Side-chain requirements for a nanobody against an S1 motif domain-containing protein

A protein surface that mixes aromatic rings, exposed backbone and charged groups poses a chemical problem: a binder must cover the nonpolar parts closely while compensating any polar group that it takes out of water. The target here, an S1 motif domain-containing protein from a marine sediment metagenome, presents such a surface to a nanobody (VHH). All structures and binding outcomes described below come from computation, and none has been measured.

The target sequence is: MIFPYTVGSAVEVKIASVSKNRTSLVIVCNHATATLYIRFSKGVAIANGFPIYSYGFVGLKIPEDDPTTDVWAISDTVGTQVRVYEGYGKEEQ

The starting nanobody is: DVQLVESGGGLVQAGGSLRLSCAASGFTLEYSSMYWGRQAPGKGREWVSGIASSHDIRAYASSVKGRFTISRDNAKNTLYLQMNNLKPEDTALYYCARYVLKKGYPHPIHYWGQGTQVTVSS

Predicted starting complex, target first:
């Protein structure tokens, strides 16, 4: 499943909610010049966030990662388009 | 333990090509998102390219798009960067990297290799 978000520079946006059945999560910064900053709990700021550079991404997949987590985002650029890819499938252990 | 070992760097003339390899151990590359970064002398680290573990997503920095191709061979647990039409500004130490988000951690854990030197002469 693919979900679009618009993320600005003033207020953080929750771009993924906790889901225990999610097996993969990919977050794409779909903007020509912006840097998107993410955190896996509320309270993201440019100073504490994990950077996703222009047209870059962060990808999480079981068993190596925890793709079930919340994700909060803020951008250095107003109107930053974000694509969130959520995968649901057989759990691997 | 997690280990990333880069190879394939060297000296090449402008317009030339190189293929970098990153041999991974201690984790399954197929289930991990992987990245190439580079660091030129006297400069900070620059993100170059990434390949996602799902959804067939590949991404490139604007400075390399159309010239570099990221790929992987899951059977060999190895990441690749094909670099074509190399320019002097591509001269840098190239490293592969991986981020892991463990349950209960607020930030990803970062792993990267020692790097392989690429030098492009004019």

Residues are numbered sequentially along each chain, without an antibody numbering scheme. In the starting model, CDR1 meets target G59 and P63, CDR2 lies against the strand residues V26, F57 and Y85 of the target, and CDR3 reaches target F40, F50 and the acidic loop from E64 to D66. Each mutant is made from, and compared with, the working design, meaning the best design up to that point.

The mutation P108L, in CDR3, outperforms the starting nanobody in silico by a wide margin. Proline already rests against target F40 and F50, and leucine keeps both while also reaching target V58. The longer, branched side chain probably fills this hydrophobic patch more completely. The mutant becomes the working design.

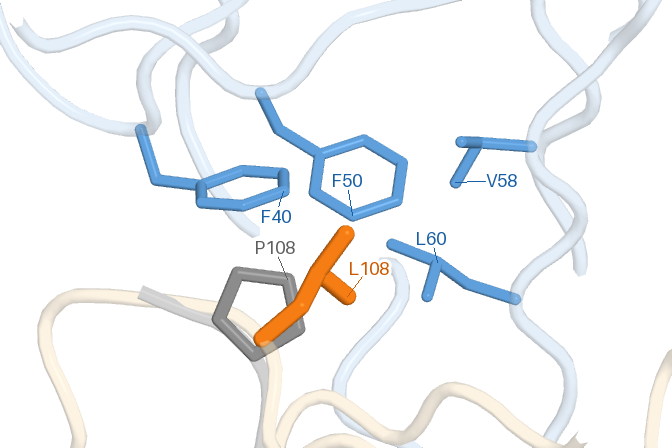
P108L is shown with target F40, F50, V58 and L60, with the old side chain in gray, the new one in orange and target residues in blue. In every panel, a dashed line is a polar contact in that particular model; only those that persist from model to model count as bonds in the text.

T28P, in CDR1, underperforms the working design in silico and is dropped. The backbone of binder T28 forms a hydrogen bond with target E64, whereas proline, which has no amide hydrogen, only leans against it. Binder Y99 also exchanges its contact with target F50 for a hydrogen bond to the backbone of target G59. The cost could lie in these shifts or in the constraint that proline places on the loop.

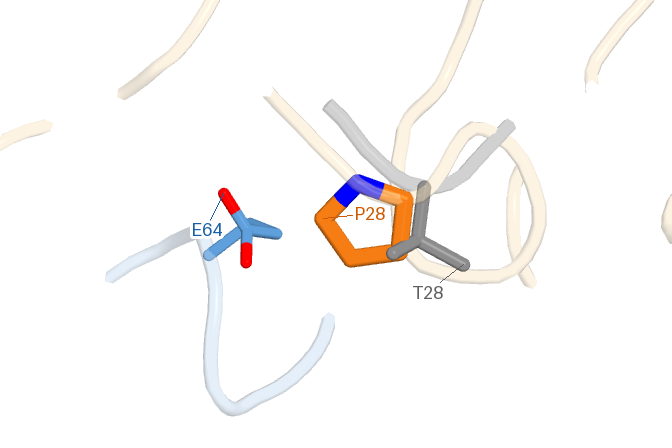
T28P is shown beside target E64.

The mutant combining S32R in CDR1 with I57V in CDR2 underperforms in silico. Arginine turns a marginal contact with target E64 into a salt bridge, but valine, a carbon shorter than isoleucine, loses target V26 and Y85 and retains only target F57. CDR1 also gives up the interactions of its T28, Y31 and S33 with target E64, P63 and the G59 backbone, respectively. The new charge pair apparently cannot offset the losses, although the two mutations cannot be judged separately. Neither is kept.

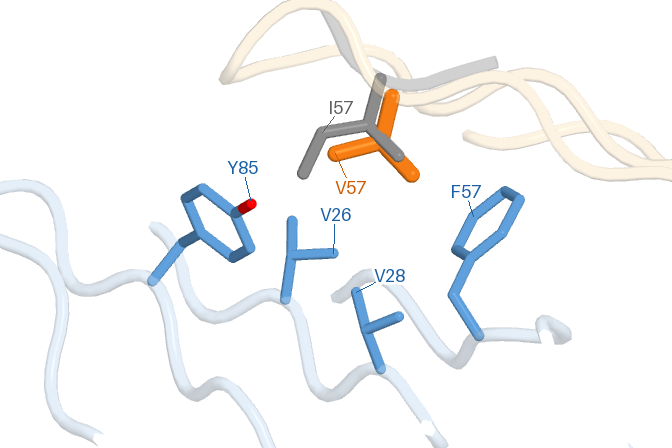
I57V is shown with target V26, V28, F57 and Y85.

With L108Y in CDR3, the nanobody underperforms in silico, so leucine stays. Tyrosine touches target F40, F50 and V58, as leucine does, and adds target L60, so the contacts alone do not explain the result. Taken together, proline, leucine and tyrosine suggest that this patch suits a medium-sized aliphatic group better than either a compact ring or a large aromatic one with a polar tip.

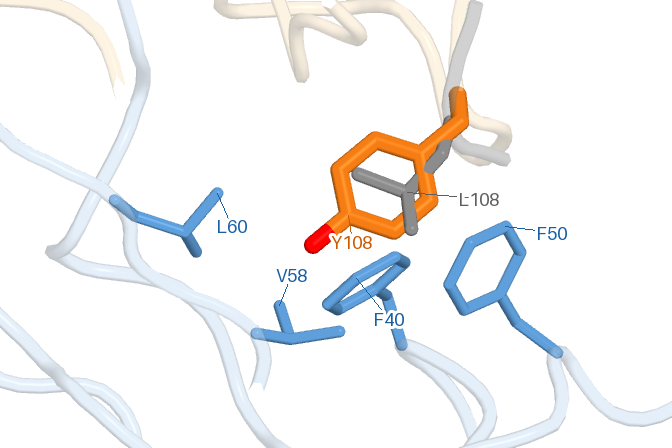
L108Y is shown among target F40, F50, V58 and L60.

R98K and K103N, both in CDR3, together perform on a par with the working design in silico. Lysine preserves the salt bridge to target E64, and asparagine lies against target D66 as the original lysine does. The backbone hydrogen bond from binder T28 to target E64 disappears without evident cost. Both replacements seem adequate for the acidic loop, but they are not carried forward.

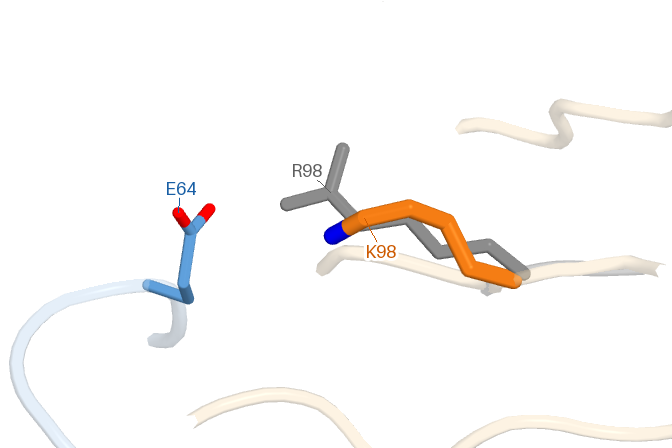
R98K is shown next to target E64.

Pairing Y35F in CDR1 with H107W in CDR3 gives a mutant that underperforms in silico and is set aside. Binder Y35 lies against target F57 and hydrogen-bonds to its backbone, while phenylalanine, lacking only the hydroxyl, holds no persistent contact. Position 107 merely grazes target F40 with either side chain, and binder Y99 gains a hydrogen bond to the backbone of target G59. The missing hydroxyl is the likelier cause, though the tryptophan may contribute.

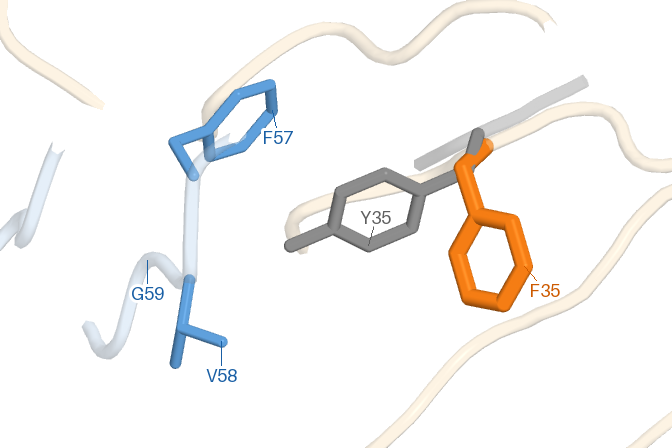
Y35F is shown with target F57, V58 and G59.

A52W, in CDR2, underperforms severely in silico. Alanine touches target F57, and tryptophan spreads further, onto target S24, V26 and G59. The rest of the interface shifts: binder Y99 gains a bond to the target G59 backbone and binder P106 and H107 meet target R39, but binder T28, Y31 and S53 lose interactions with target E64, P63 and K61. The indole is probably too large for the space and displaces its neighbours. Alanine is retained.

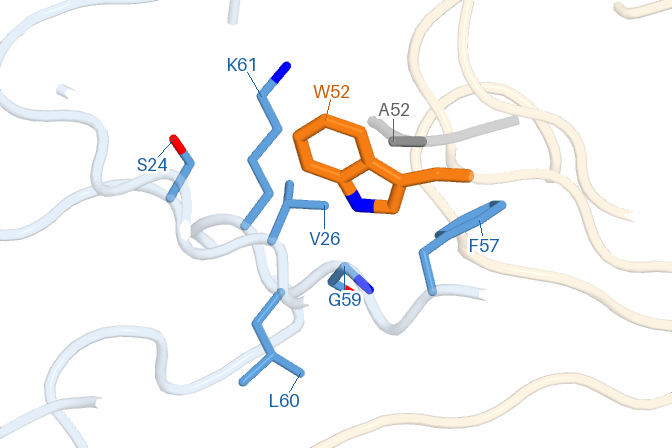
A52W is shown with target S24, V26, F57, G59, L60 and K61.

The CDR2 mutant I51M roughly matches the working design in silico and is not adopted. Isoleucine and methionine each only brush target F57, so exchanging one nonpolar side chain for the other presumably changes little that the target encounters.

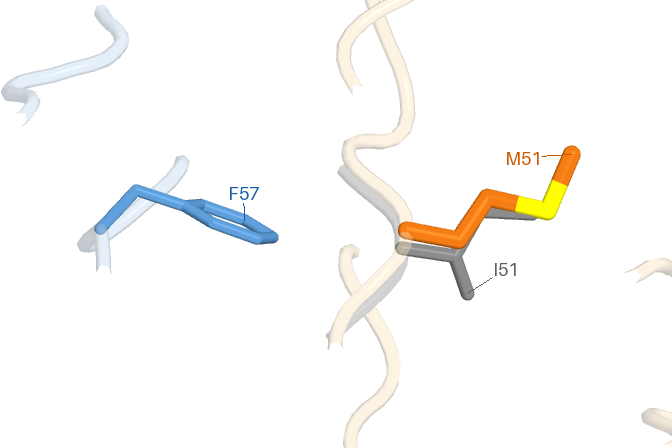
I51M is shown near target F57.

S33L with Y35W, both in CDR1, underperforms by a large margin in silico. In the working design, binder S33 and Y35 sit against target G59 and F57, respectively, and hydrogen-bond to their backbone. The mutant cannot be placed reliably on the target, so its contacts are unknown. Enlarging two residues so close to a strand plausibly prevents the approach that those bonds require. Both mutations are discarded.

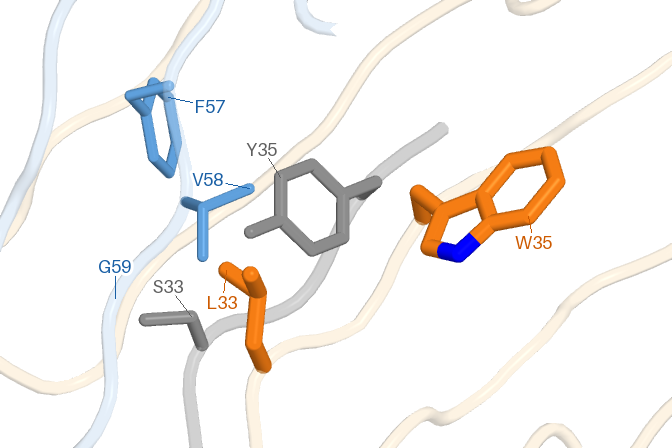
S33L and Y35W are shown with target F57, V58 and G59.

Combining T28K in CDR1 with I51P in CDR2 yields a mutant that greatly underperforms in silico and is not kept. Binder T28 originally bonds through its backbone to target E64, and binder I51 has little contact with the target; after mutation, no dependable binding geometry emerges. Since position 51 tolerates methionine, proline may be distorting the backbone that supports CDR2, but an effect of the lysine cannot be excluded.

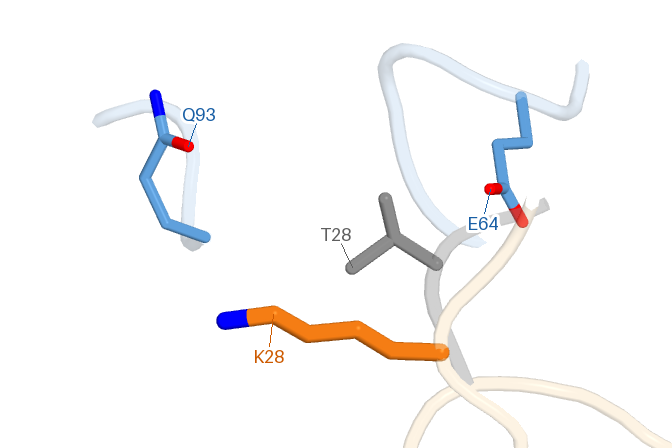
T28K is shown with target E64 and Q93.

In CDR3, Y99E underperforms the working design in silico. Tyrosine rests against target F50, whereas glutamate makes only glancing contact with target F50, V58 and D65. A carboxylate is probably a poor substitute for a ring beside nonpolar residues, and the nearby aspartate may repel it. Tyrosine remains.

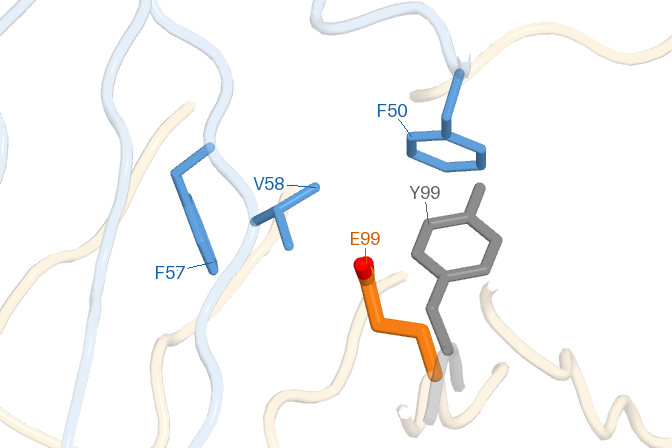
Y99E is shown with target F50, F57 and V58.

The CDR2 mutation A52D underperforms in silico and is rejected. Aspartate still touches target F57, but binder Y31 and S33 lose their packing against target P63 and G59. Removing water from a charge beside an aromatic ring is likely to be costly. Together with the tryptophan result, this suggests that position 52 is best kept small and nonpolar.

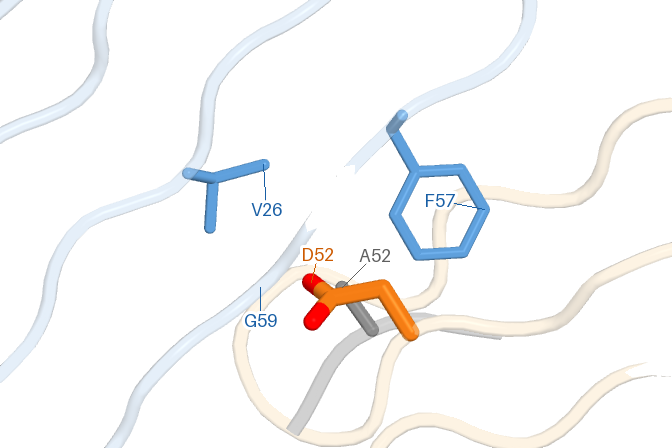
A52D is shown with target V26, F57 and G59.

Y105E, in CDR3, outperforms the working design in silico. Tyrosine has no lasting contact with the target, and glutamate only skims target F40. The gains appear in the adjacent residues, as binder P106 and H107 settle against target R39 and H107 also meets target N48. The benefit therefore seems indirect, perhaps through a changed loop conformation or a longer-range attraction to the arginine. Y105E joins P108L in the working design.

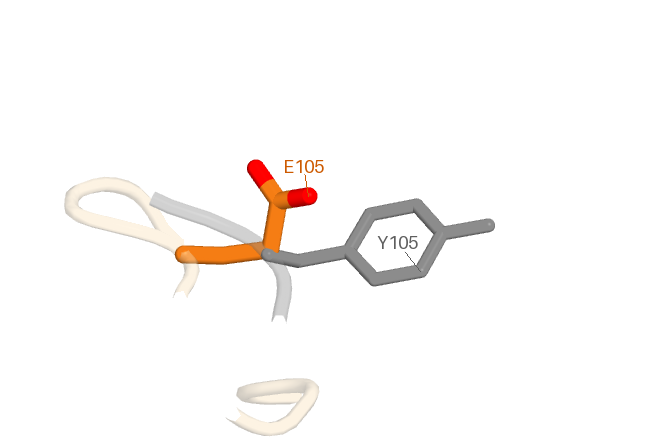
Y105E is shown alone, with no target residue near enough to be drawn.

The CDR2 pair H55F and R58I outperforms the updated working design in silico, and both are carried forward. Histidine hydrogen-bonds to target S24 and touches target Y85. Phenylalanine gives up that bond but covers target V26, Y85, E86 and G87, while the backbone bond from binder S53 to target K61 is lost. Broader nonpolar packing across the strands plausibly outweighs the polar losses. Position 58 has no stable target contact before or after, although it could act indirectly, for example through the removal of a charge.

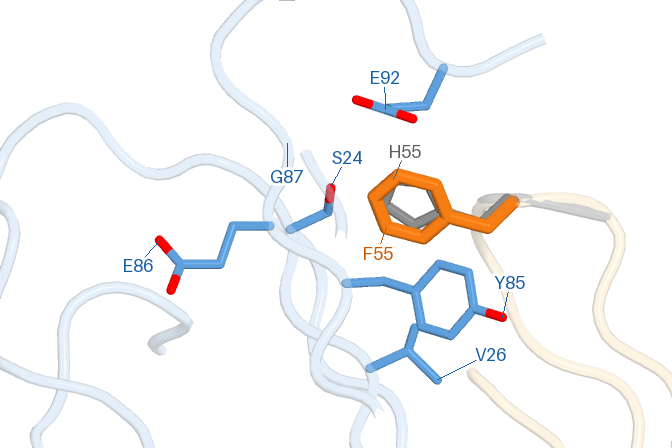
H55F is shown with target S24, V26, Y85, E86, G87 and E92.

A mutant carrying Y35V in CDR1 and G50V in CDR2 underperforms heavily in silico. In the working design, binder Y35 now hydrogen-bonds to the backbone of target F57 and G59, and binder G50 lies just within reach of target F57. The mutant has no trustworthy placement on the target. Valine cannot supply the tyrosine's bonds, and at position 50 it may add bulk where there is little room. Neither mutation is retained.

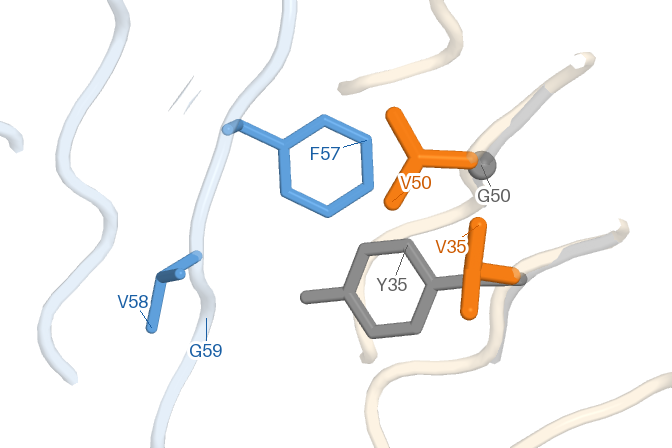
Y35V and G50V are laid onto the earlier design's pose, with target F57, V58 and G59.

T28Y, in CDR1, comes out about level with the working design in silico, and threonine stays. Tyrosine loses the backbone bond to target E64 and scarcely touches that residue. Binder S33 also loses its bond to target G59, while binder S53 regains its bond to target K61 and binder L101 packs against target D66. The bond at position 28 again looks dispensable, which suggests that the earlier penalty arises from something particular to proline.

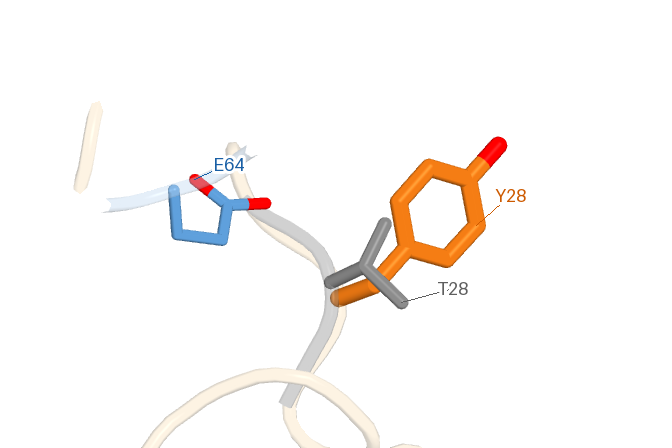
T28Y is shown beside target E64.

With Y35L in CDR1 and Y99V in CDR3, the nanobody underperforms sharply in silico, and the pair is dropped. Leucine keeps none of the tyrosine's hold on target F57 and G59, and valine leaves target F50 for a faint contact with target D65. Further along CDR3, binder P106 loses its backbone bond with target F40, and binder H107 releases target R39. Smaller aliphatic groups apparently cannot stand in for both tyrosines, though the share of each is unresolved.

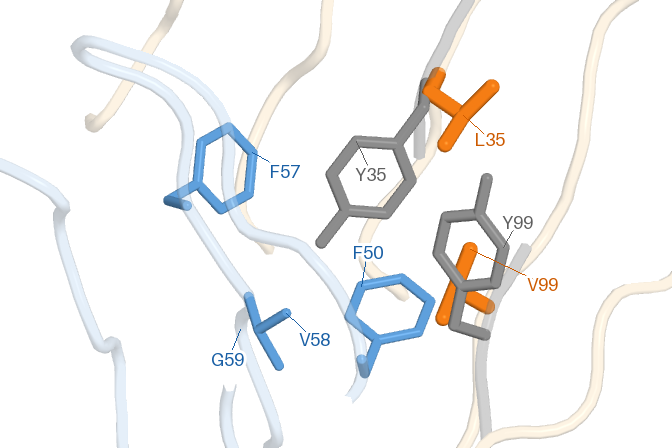
Y35L and Y99V are shown with target F50, F57, V58 and G59.

The best design overall carries H55F, R58I, Y105E and P108L. It far outperforms the starting nanobody in silico, and its interface is predicted with confidence.

Its sequence is: DVQLVESGGGLVQAGGSLRLSCAASGFTLEYSSMYWGRQAPGKGREWVSGIASSFDIIAYASSVKGRFTISRDNAKNTLYLQMNNLKPEDTALYYCARYVLKKGEPHLIHYWGQGTQVTVSS

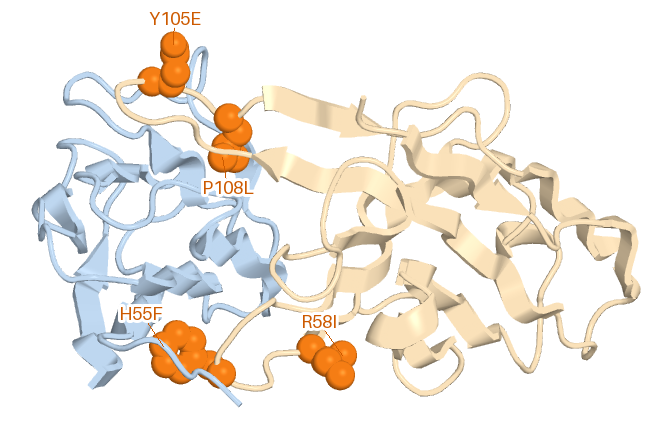
The whole final complex is shown with the target in pale blue, the binder in pale orange and the side chains that differ from the start as orange spheres.

The predictions favor a binder that hydrogen-bonds to the target backbone at F57 and G59 and covers the nonpolar surfaces on either side. Binder S33 and Y35 provide those bonds through their hydroxyls, and every mutant lacking Y35 underperforms, although each also carries a second mutation. Around target F40, F50 and V58, the preferred binder residues are leucine at 108 and tyrosine at 99. Across target V26, F57 and Y85, they are a small alanine at 52 and, on the evidence of paired mutations, phenylalanine at 55 and isoleucine at 57. The target's acidic loop is met by a positive charge at binder position 98 and by the backbone of binder L101, while glutamate at 105 appears to help its neighbours engage target R39.

The same predictions argue against bulk or negative charge at binder position 52, a carboxylate at 99, tyrosine at 108, joint enlargement of 33 and 35, and proline at 28 and possibly 51. Added contact seems to improve predicted binding when the new side chain fits the available space and leaves the central strand interactions in place.